# Mutating a nanobody against a ubiquitin carboxyl-hydrolase

An isoleucine on a target helix lay at the heart of this site, with nanobody residues gathered around its side chain and backbone. The target was a ubiquitin carboxyl-hydrolase, or possibly one domain of it. All structures and binding outcomes here were computed, not measured.

Target sequence: MSDTKRKTGRPSKYSDEMAENICEKIANGRSLRSICAEDGMPTTSTVCKWLIENKEFSEQYARARDKQADYFAEEIIEIADSAEAESAAVAKAKLQIDARKWAASKIAPKKYGDKVEQQITGNLAIQADVKLSDLFLSDEE

Starting nanobody: QLQLVESGGGLVQAGGSMRLSCAASRNIIDYIMGWHRQAPGKQRELVAKILEDATLYADSVKGRFTISRDNTKNTVYLQMNSLKVEDTAVYYCAAWHVNTAEDYWGQGTQVTVSS

Here is the predicted structure of the unmutated complex.
Amino acid sequence: MSDTKRKTGRPSKYSDEMAENICEKIANGRSLRSICAEDGMPTTSTVCKWLIENKEFSEQYARARDKQADYFAEEIIEIADSAEAESAAVAKAKLQIDARKWAASKIAPKKYGDKVEQQITGNLAIQADVKLSDLFLSDEE
Amino acid sequence: QLQLVESGGGLVQAGGSMRLSCAASRNIIDYIMGWHRQAPGKQRELVAKILEDATLYADSVKGRFTISRDNTKNTVYLQMNSLKVEDTAVYYCAAWHVNTAEDYWGQGTQVTVSS
Repeated sequence: MSDTKRKTGRPSKYSDEMAENICEKIANGRSLRSICAEDGMPTTSTVCKWLIENKEFSEQYARARDKQADYFAEEIIEIADSAEAESAAVAKAKLQIDARKWAASKIAPKKYGDKVEQQITGNLAIQADVKLSDLFLSDEE
Repeated sequence: QLQLVESGGGLVQAGGSMRLSCAASRNIIDYIMGWHRQAPGKQRELVAKILEDATLYADSVKGRFTISRDNTKNTVYLQMNSLKVEDTAVYYCAAWHVNTAEDYWGQGTQVTVSS
């Protein structure tokens, strides 16, 4: 396979195997930065190059990110349930949970966003001249 | 929705320089940002793309055009040097969301290069 003399020359050639490897790790909660820090992995700059050059990879990556948001959402429950009942452990768990909530909300805002929109379902104010969807479409997704 | 507004177009003499700007209505860090152009009677074509430090240029503009971005200003730039009459086109800013695959386009700005 690739020789070990290339530790300073990171992989720069796109392959389907490498793309699948990166996307699998993304889907399992790894940051792109941490993946690219591993020996034998491309730099973040190289991955960004592949994202702009290869439409199939960019679509695969987007699907992997969607799965990553789900991974973070599920992990929040596990972190909360496993935290030790003492102040330092609870503080660390809160930091971990807050980071994952933030990340999931940015990655998949339709699923995990903190949108504070006026709810139409049960508390709609009857204002005939305002289309709530038009207001939210202009400012939010 | 992400809104994109181009500015900086206009008339310039061949050999001259011009900088286009594209202001986004929100954070652009998770977007592939780019410039496309459409000359009269031609199909819209890619000019340049940027994601982080990675850039891609059309062969026709390599060495003359530079794409850059300022995430703190939610703005993307296209520096166009050594302009040719063939660069005359409407230039469009485009954004493609890396995580959701949604795309957005600006209204375009006219660039006219006179001989």

That isoleucine was target I52, with numbering sequential along each chain and no antibody scheme applied. Binder I32 in CDR1 and binder L51 and L56 in CDR2 packed against it, while binder K49 hydrogen-bonded to its backbone. CDR2 also covered target C48, K49, L51 and E53, and CDR3 reached target S58, Y61, R65 and K110. Each step mutated the incumbent, the best design up to that point.

## Step 1: I50V+A54Y

In CDR2, I50 grazed target I52, and A54 rested on target C48 and K49. In predicted binding, I50V+A54Y roughly matched the incumbent and was not kept. V50 stayed peripheral, while Y54 added packing and a backbone hydrogen bond with target S45. Binder L56 lost target I52, which may have cancelled the gain.

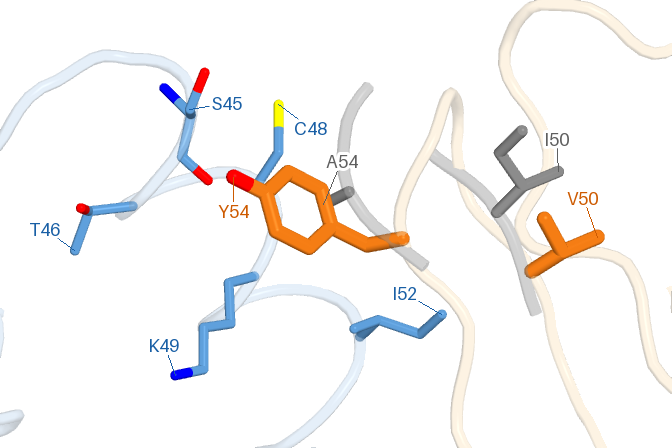
I50V+A54Y is shown near target S45, C48, K49 and I52, with old side chains gray, new ones orange and target residues blue. Here and below, any dashes link polar atoms that lie close in one sampled model; the description keeps to bonds found in a majority of the models.

## Step 2: L56N

Binder L56 lay against target I52 and E53. When introduced, L56N impaired predicted binding, so leucine stayed. The variant could not be placed reliably. A small polar amide was probably a poor substitute for leucine beside the target's isoleucine.

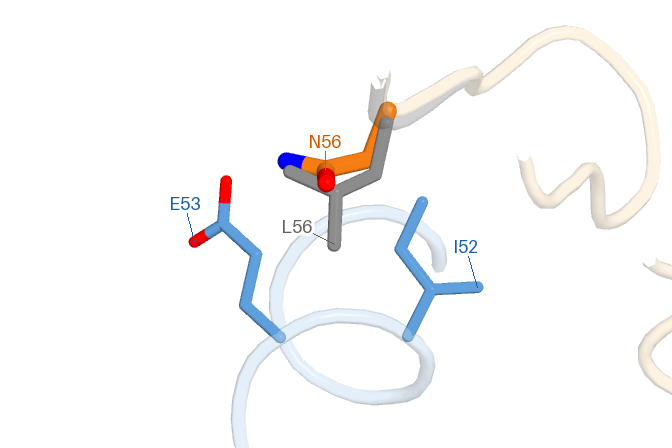
L56N is shown beside target I52 and E53.

## Step 3: A101R

In CDR3, A101 only brushed target A62. Once A101R was introduced, the modelled interaction strengthened greatly, and the variant became the incumbent. R101 hydrogen-bonded to target S58 and packed along S58, E59 and A62. The pose moved, costing binder K49 its hydrogen bond. Arginine apparently reached a surface that alanine could not, bringing positive charge near the acidic E59.

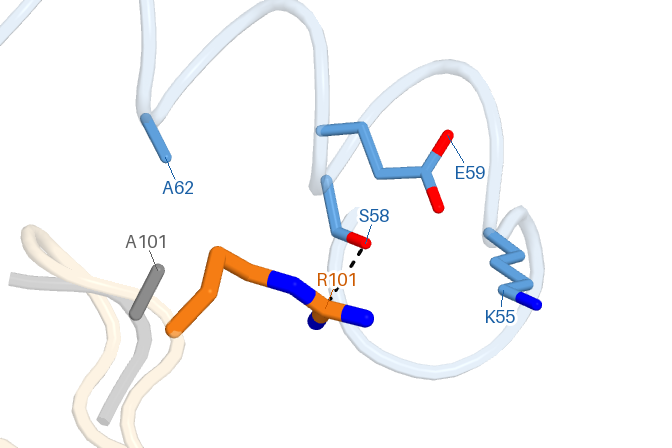
A101R is shown with target K55, S58, E59 and A62.

## Step 4: A54L

The methyl group of binder A54 sat against target C48 and K49. A54L was predicted to underperform the incumbent by a wide margin and was discarded. No dependable pose emerged. Size alone was an unlikely cause, since tyrosine had been tolerated in step 1, though in a different background. Leucine's branched shape may have fitted badly.

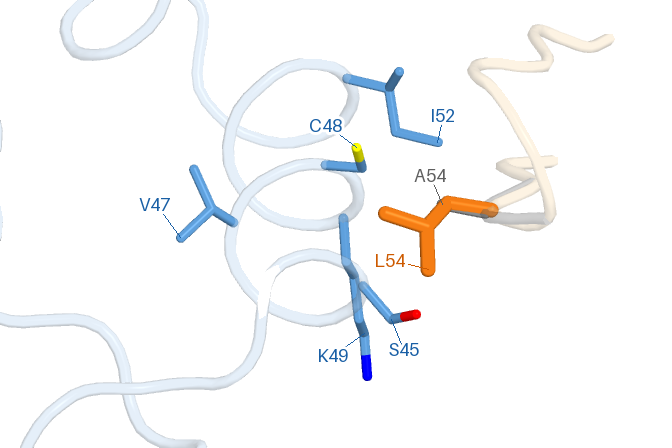
A54L is shown near target S45, C48 and K49.

## Step 5: D30S+R101D

D30 in CDR1 touched target L137, while binder R101 engaged target S58, E59 and A62. Introduced together, D30S+R101D severely impaired predicted binding and was dropped. The binder's placement became uncertain. Charge reversal beside target E59 was a plausible cause, but the two mutations were not separated.

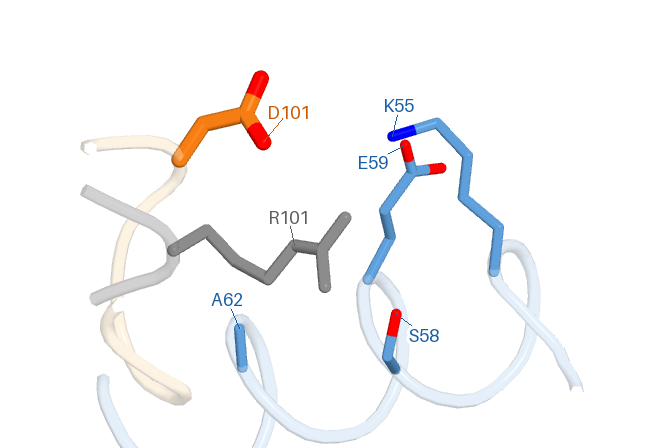
R101D is shown facing target S58, E59 and A62.

## Step 6: D53G+N99L

D53 in CDR2 skimmed target S45, and N99 in CDR3 leaned on target R65. With D53G+N99L in place, the computed interaction weakened, and the incumbent stood. G53 made no lasting contact, whereas L99 kept target R65 and added I107. A more flexible loop or the loss of polar groups could have outweighed that extra packing.

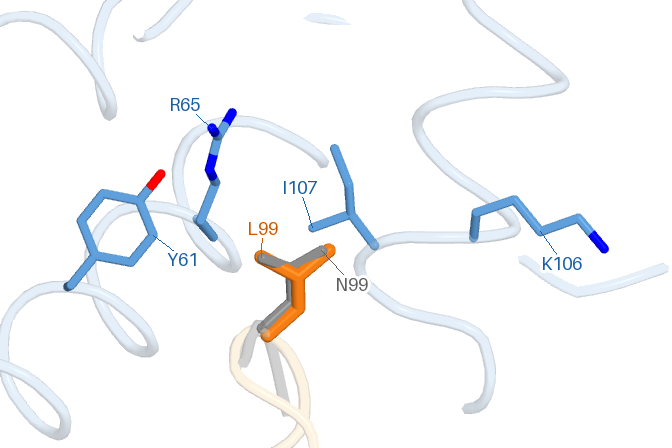
N99L is shown among target Y61, R65, K106 and I107.

## Step 7: I29Y+T55M

I29 in CDR1 packed against target L137, and T55 in CDR2 lay at the edge of target I52. I29Y+T55M came out about level with the incumbent in the predictions and was set aside. In an altered pose, Y29 had no stable partner and M55 remained marginal, suggesting that the L137 contact was worth little.

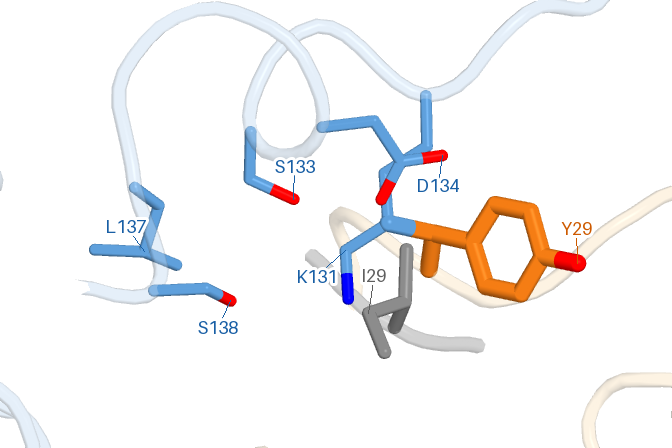
I29Y is shown near target D134, L137 and S138.

## Step 8: T100A

T100 in CDR3 made only glancing contact with target I107 and P109. When introduced, T100A sharply impaired predicted binding, so threonine stayed. There was no trustworthy pose, and the old contacts did not explain so large a loss. Threonine's hydroxyl or branching may have helped shape the loop next to binder R101.

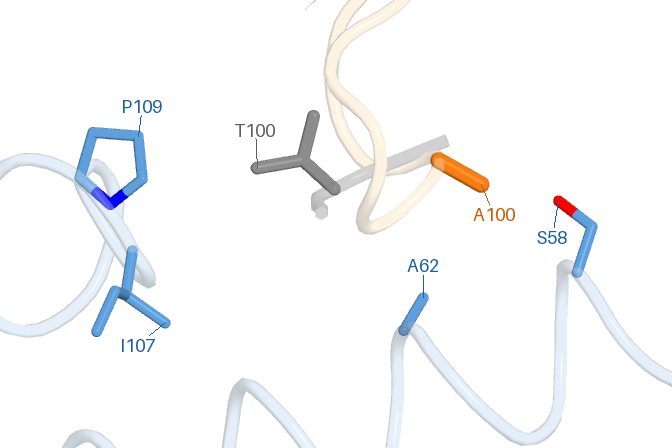
T100A is shown with target A62, I107 and P109.

## Step 9: L56W

Binder L56 still covered target I52 and E53. Once L56W was introduced, the modelled interaction weakened, and the mutation was rejected. W56 scarcely reached target I52, although the binder moved so that its K49 packed on that residue and regained the backbone hydrogen bond. The broad indole seemed unable to reproduce leucine's fit, despite being hydrophobic.

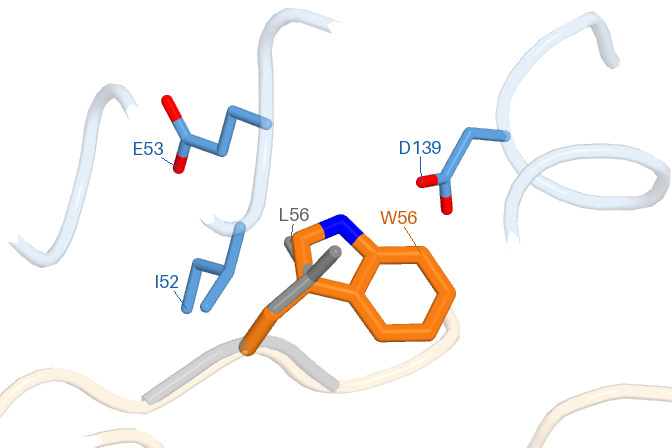
L56W is shown near target I52, E53 and D139.

## Step 10: N99D

Binder N99 rested against target R65. In predicted binding, N99D fell far below the incumbent and was not retained. The model found no convincing placement. An aspartate near arginine might have been expected to form a salt bridge, so the contacts offered no clear explanation. One possibility was the cost of partly burying a charge without a well-aligned partner.

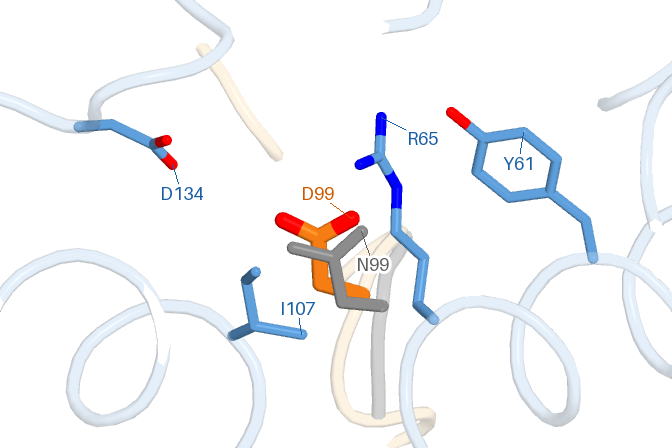
N99D is shown beside target Y61, R65 and I107.

## Step 11: E52M+W96R

E52 in CDR2 packed against target C48, while W96 in CDR3 no longer had a consistent target contact. When introduced, E52M+W96R improved predicted binding, and both mutations joined A101R in the incumbent. M52 stayed on target C48, and R96 found no steady partner. As the pose adjusted, binder K49 recovered its hydrogen bond to target I52, and binder L56 left target E53. Methionine may have suited the nonpolar cysteine better than glutamate did, but neither mutation could be credited alone.

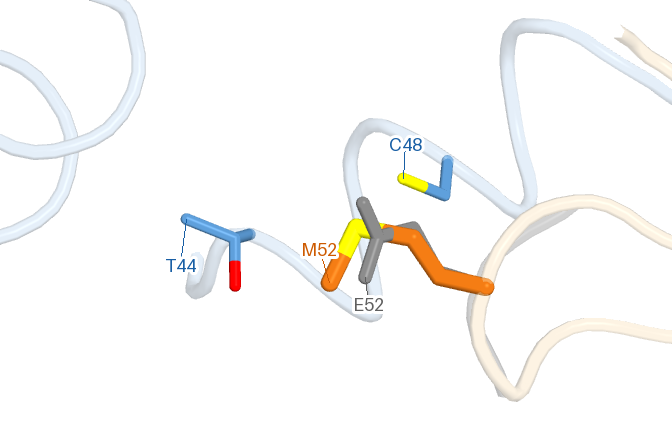
E52M is shown with target T44 and C48.

## Step 12: R101S

Binder R101 now formed a salt bridge with target E59, besides hydrogen-bonding to S58 and packing on A62. Once R101S was introduced, the computed interaction weakened, so arginine remained. The binder shifted, and S101 only grazed those residues. This single mutation supported the inference that the position benefited from reach and positive charge.

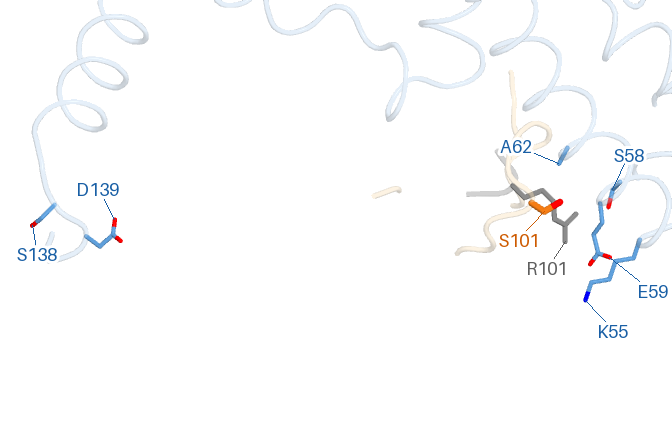
R101S is shown opposite target S58, E59 and A62.

## Step 13: L51F

Binder L51 in CDR2 occupied a hydrophobic patch formed by target C48, L51 and I52. L51F approximately matched the incumbent in predicted binding and was not adopted. F51 covered the same residues in a shifted pose. The patch apparently accepted either nonpolar side chain without rewarding the larger one.

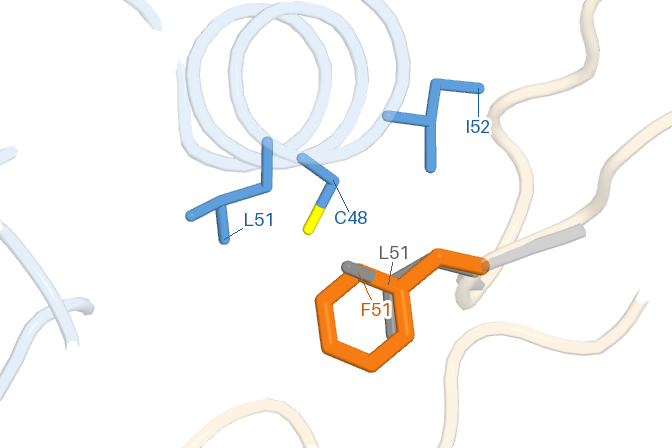
Binder L51F is shown against target C48, L51 and I52.

## Step 14: D103L

D103 in CDR3 had no persistent contact with the target. When introduced, D103L had essentially no effect on predicted binding, leaving the incumbent in place. The pose changed, but L103 also stayed unengaged, which probably explained why removing the charge mattered so little.

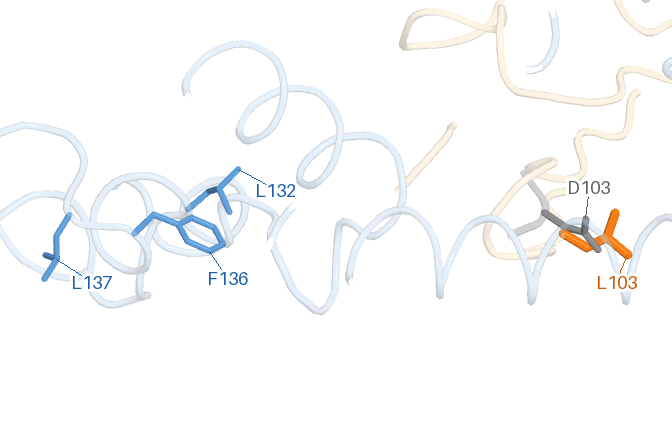
D103L is shown with target L132, F136 and L137.

## Step 15: L56I+A95Y

Binder L56 lay on target I52, and A95 in CDR3 had no regular target partner. With L56I+A95Y introduced, the modelled interaction weakened, and neither mutation was kept. The binder repositioned, with I56 touching target I52 and E53 and Y95 making no stable contact. The contacts did not account for the decline. Either isoleucine's different branching or tyrosine's bulk at the loop base could have been responsible.

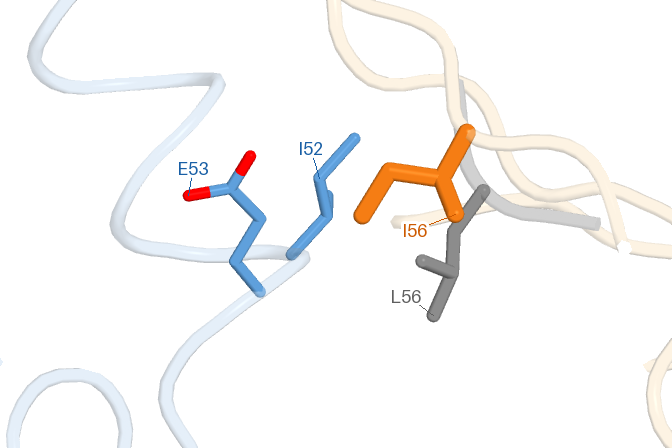
L56I is shown next to target I52 and E53.

## Step 16: H97D

H97 in CDR3 made no sustained contact with the target. H97D was predicted to outperform the incumbent and was carried forward. D97 did not engage the target either, but the pose moved, returning binder L56 to target E53 and bringing binder N99 onto target I107. The benefit was presumably indirect, through loop conformation or overall charge.

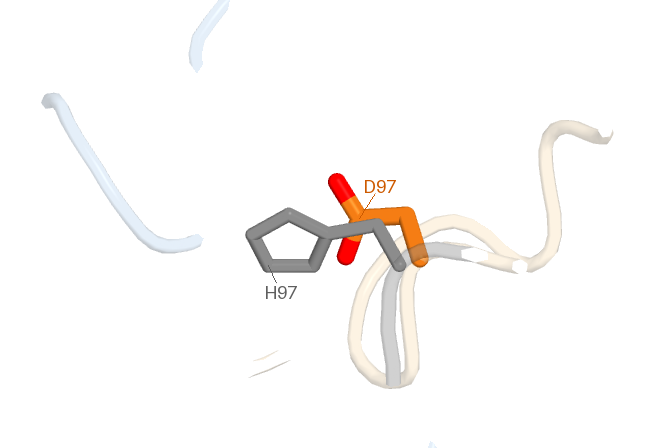
H97D is shown with no target residue near enough to draw.

## Step 17: V98W+R101Y

In CDR3, V98 sat on target Y61, and R101 held target S58, E59 and A62. When introduced, V98W+R101Y greatly impaired predicted binding and was discarded. No reliable pose was obtained. Tyrosine could not supply the salt bridge, and tryptophan may have crowded target Y61, but their shares of the loss were unknown.

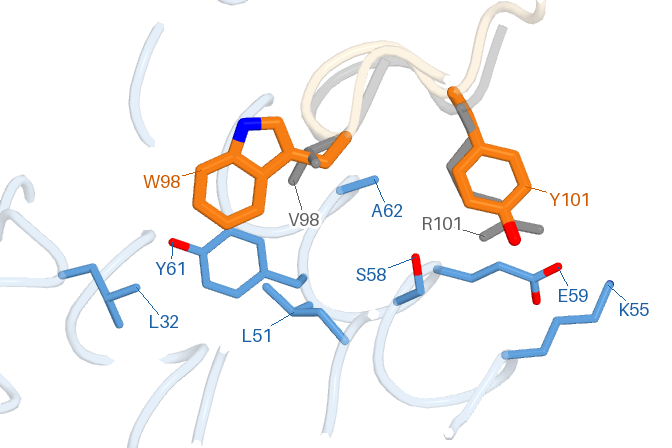
V98W+R101Y is shown with target S58, E59, Y61 and A62.

## Step 18: N99Y

Binder N99 now hydrogen-bonded to target R65 and packed against R65 and I107. Once N99Y was introduced, the predicted interaction persisted at about the same strength, and the incumbent stayed. Y99 lacked the hydrogen bond but spread across target R65, K106 and I107, so broader packing may have compensated.

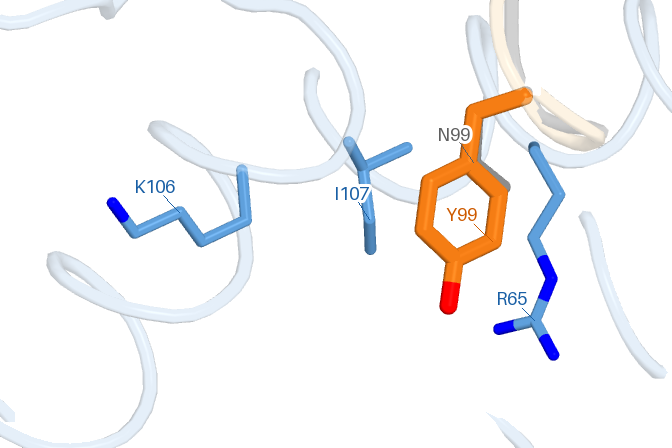
N99Y is shown beside target R65, K106 and I107.

## What the target wanted from a binder

The best design was the incumbent from step 16, carrying E52M+W96R+H97D+A101R. It was predicted to bind far better than the start, and its interface was modelled with confidence.

Final nanobody: QLQLVESGGGLVQAGGSMRLSCAASRNIIDYIMGWHRQAPGKQRELVAKILMDATLYADSVKGRFTISRDNTKNTVYLQMNSLKVEDTAVYYCAARDVNTREDYWGQGTQVTVSS

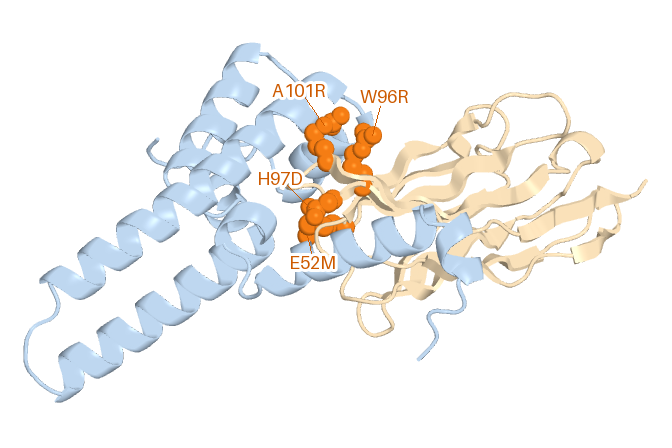
The final complex is shown with the target pale blue, the binder pale orange and the side chains of E52M+W96R+H97D+A101R as orange spheres.

The predictions favored nonpolar cover over target C48, L51 and I52. Binder I32, L51, M52, A54 and L56 supplied it, flanked by hydrogen bonds from binder K49 to the backbone of target I52 and from binder D53 to target S45. Binder position 51 accepted leucine or phenylalanine, whereas position 56 did best with leucine.

In CDR3, the clearest predicted preference was arginine at 101, long enough to span target S58, E59 and A62 and charged to pair with E59. The favored loop also kept V98 on target Y61, T100 on target P109, and a neutral polar residue at 99, asparagine or tyrosine, against target R65. That arginine also formed a salt bridge with binder D30 in CDR1. Aspartate at binder position 97 helped without any steady target contact.

The predictions argued against A54L, L56N, L56W, N99D, T100A and every tested replacement of binder R101. They also warned against judging by contacts alone, since added packing did not always help and a lightly touching residue could be costly to change.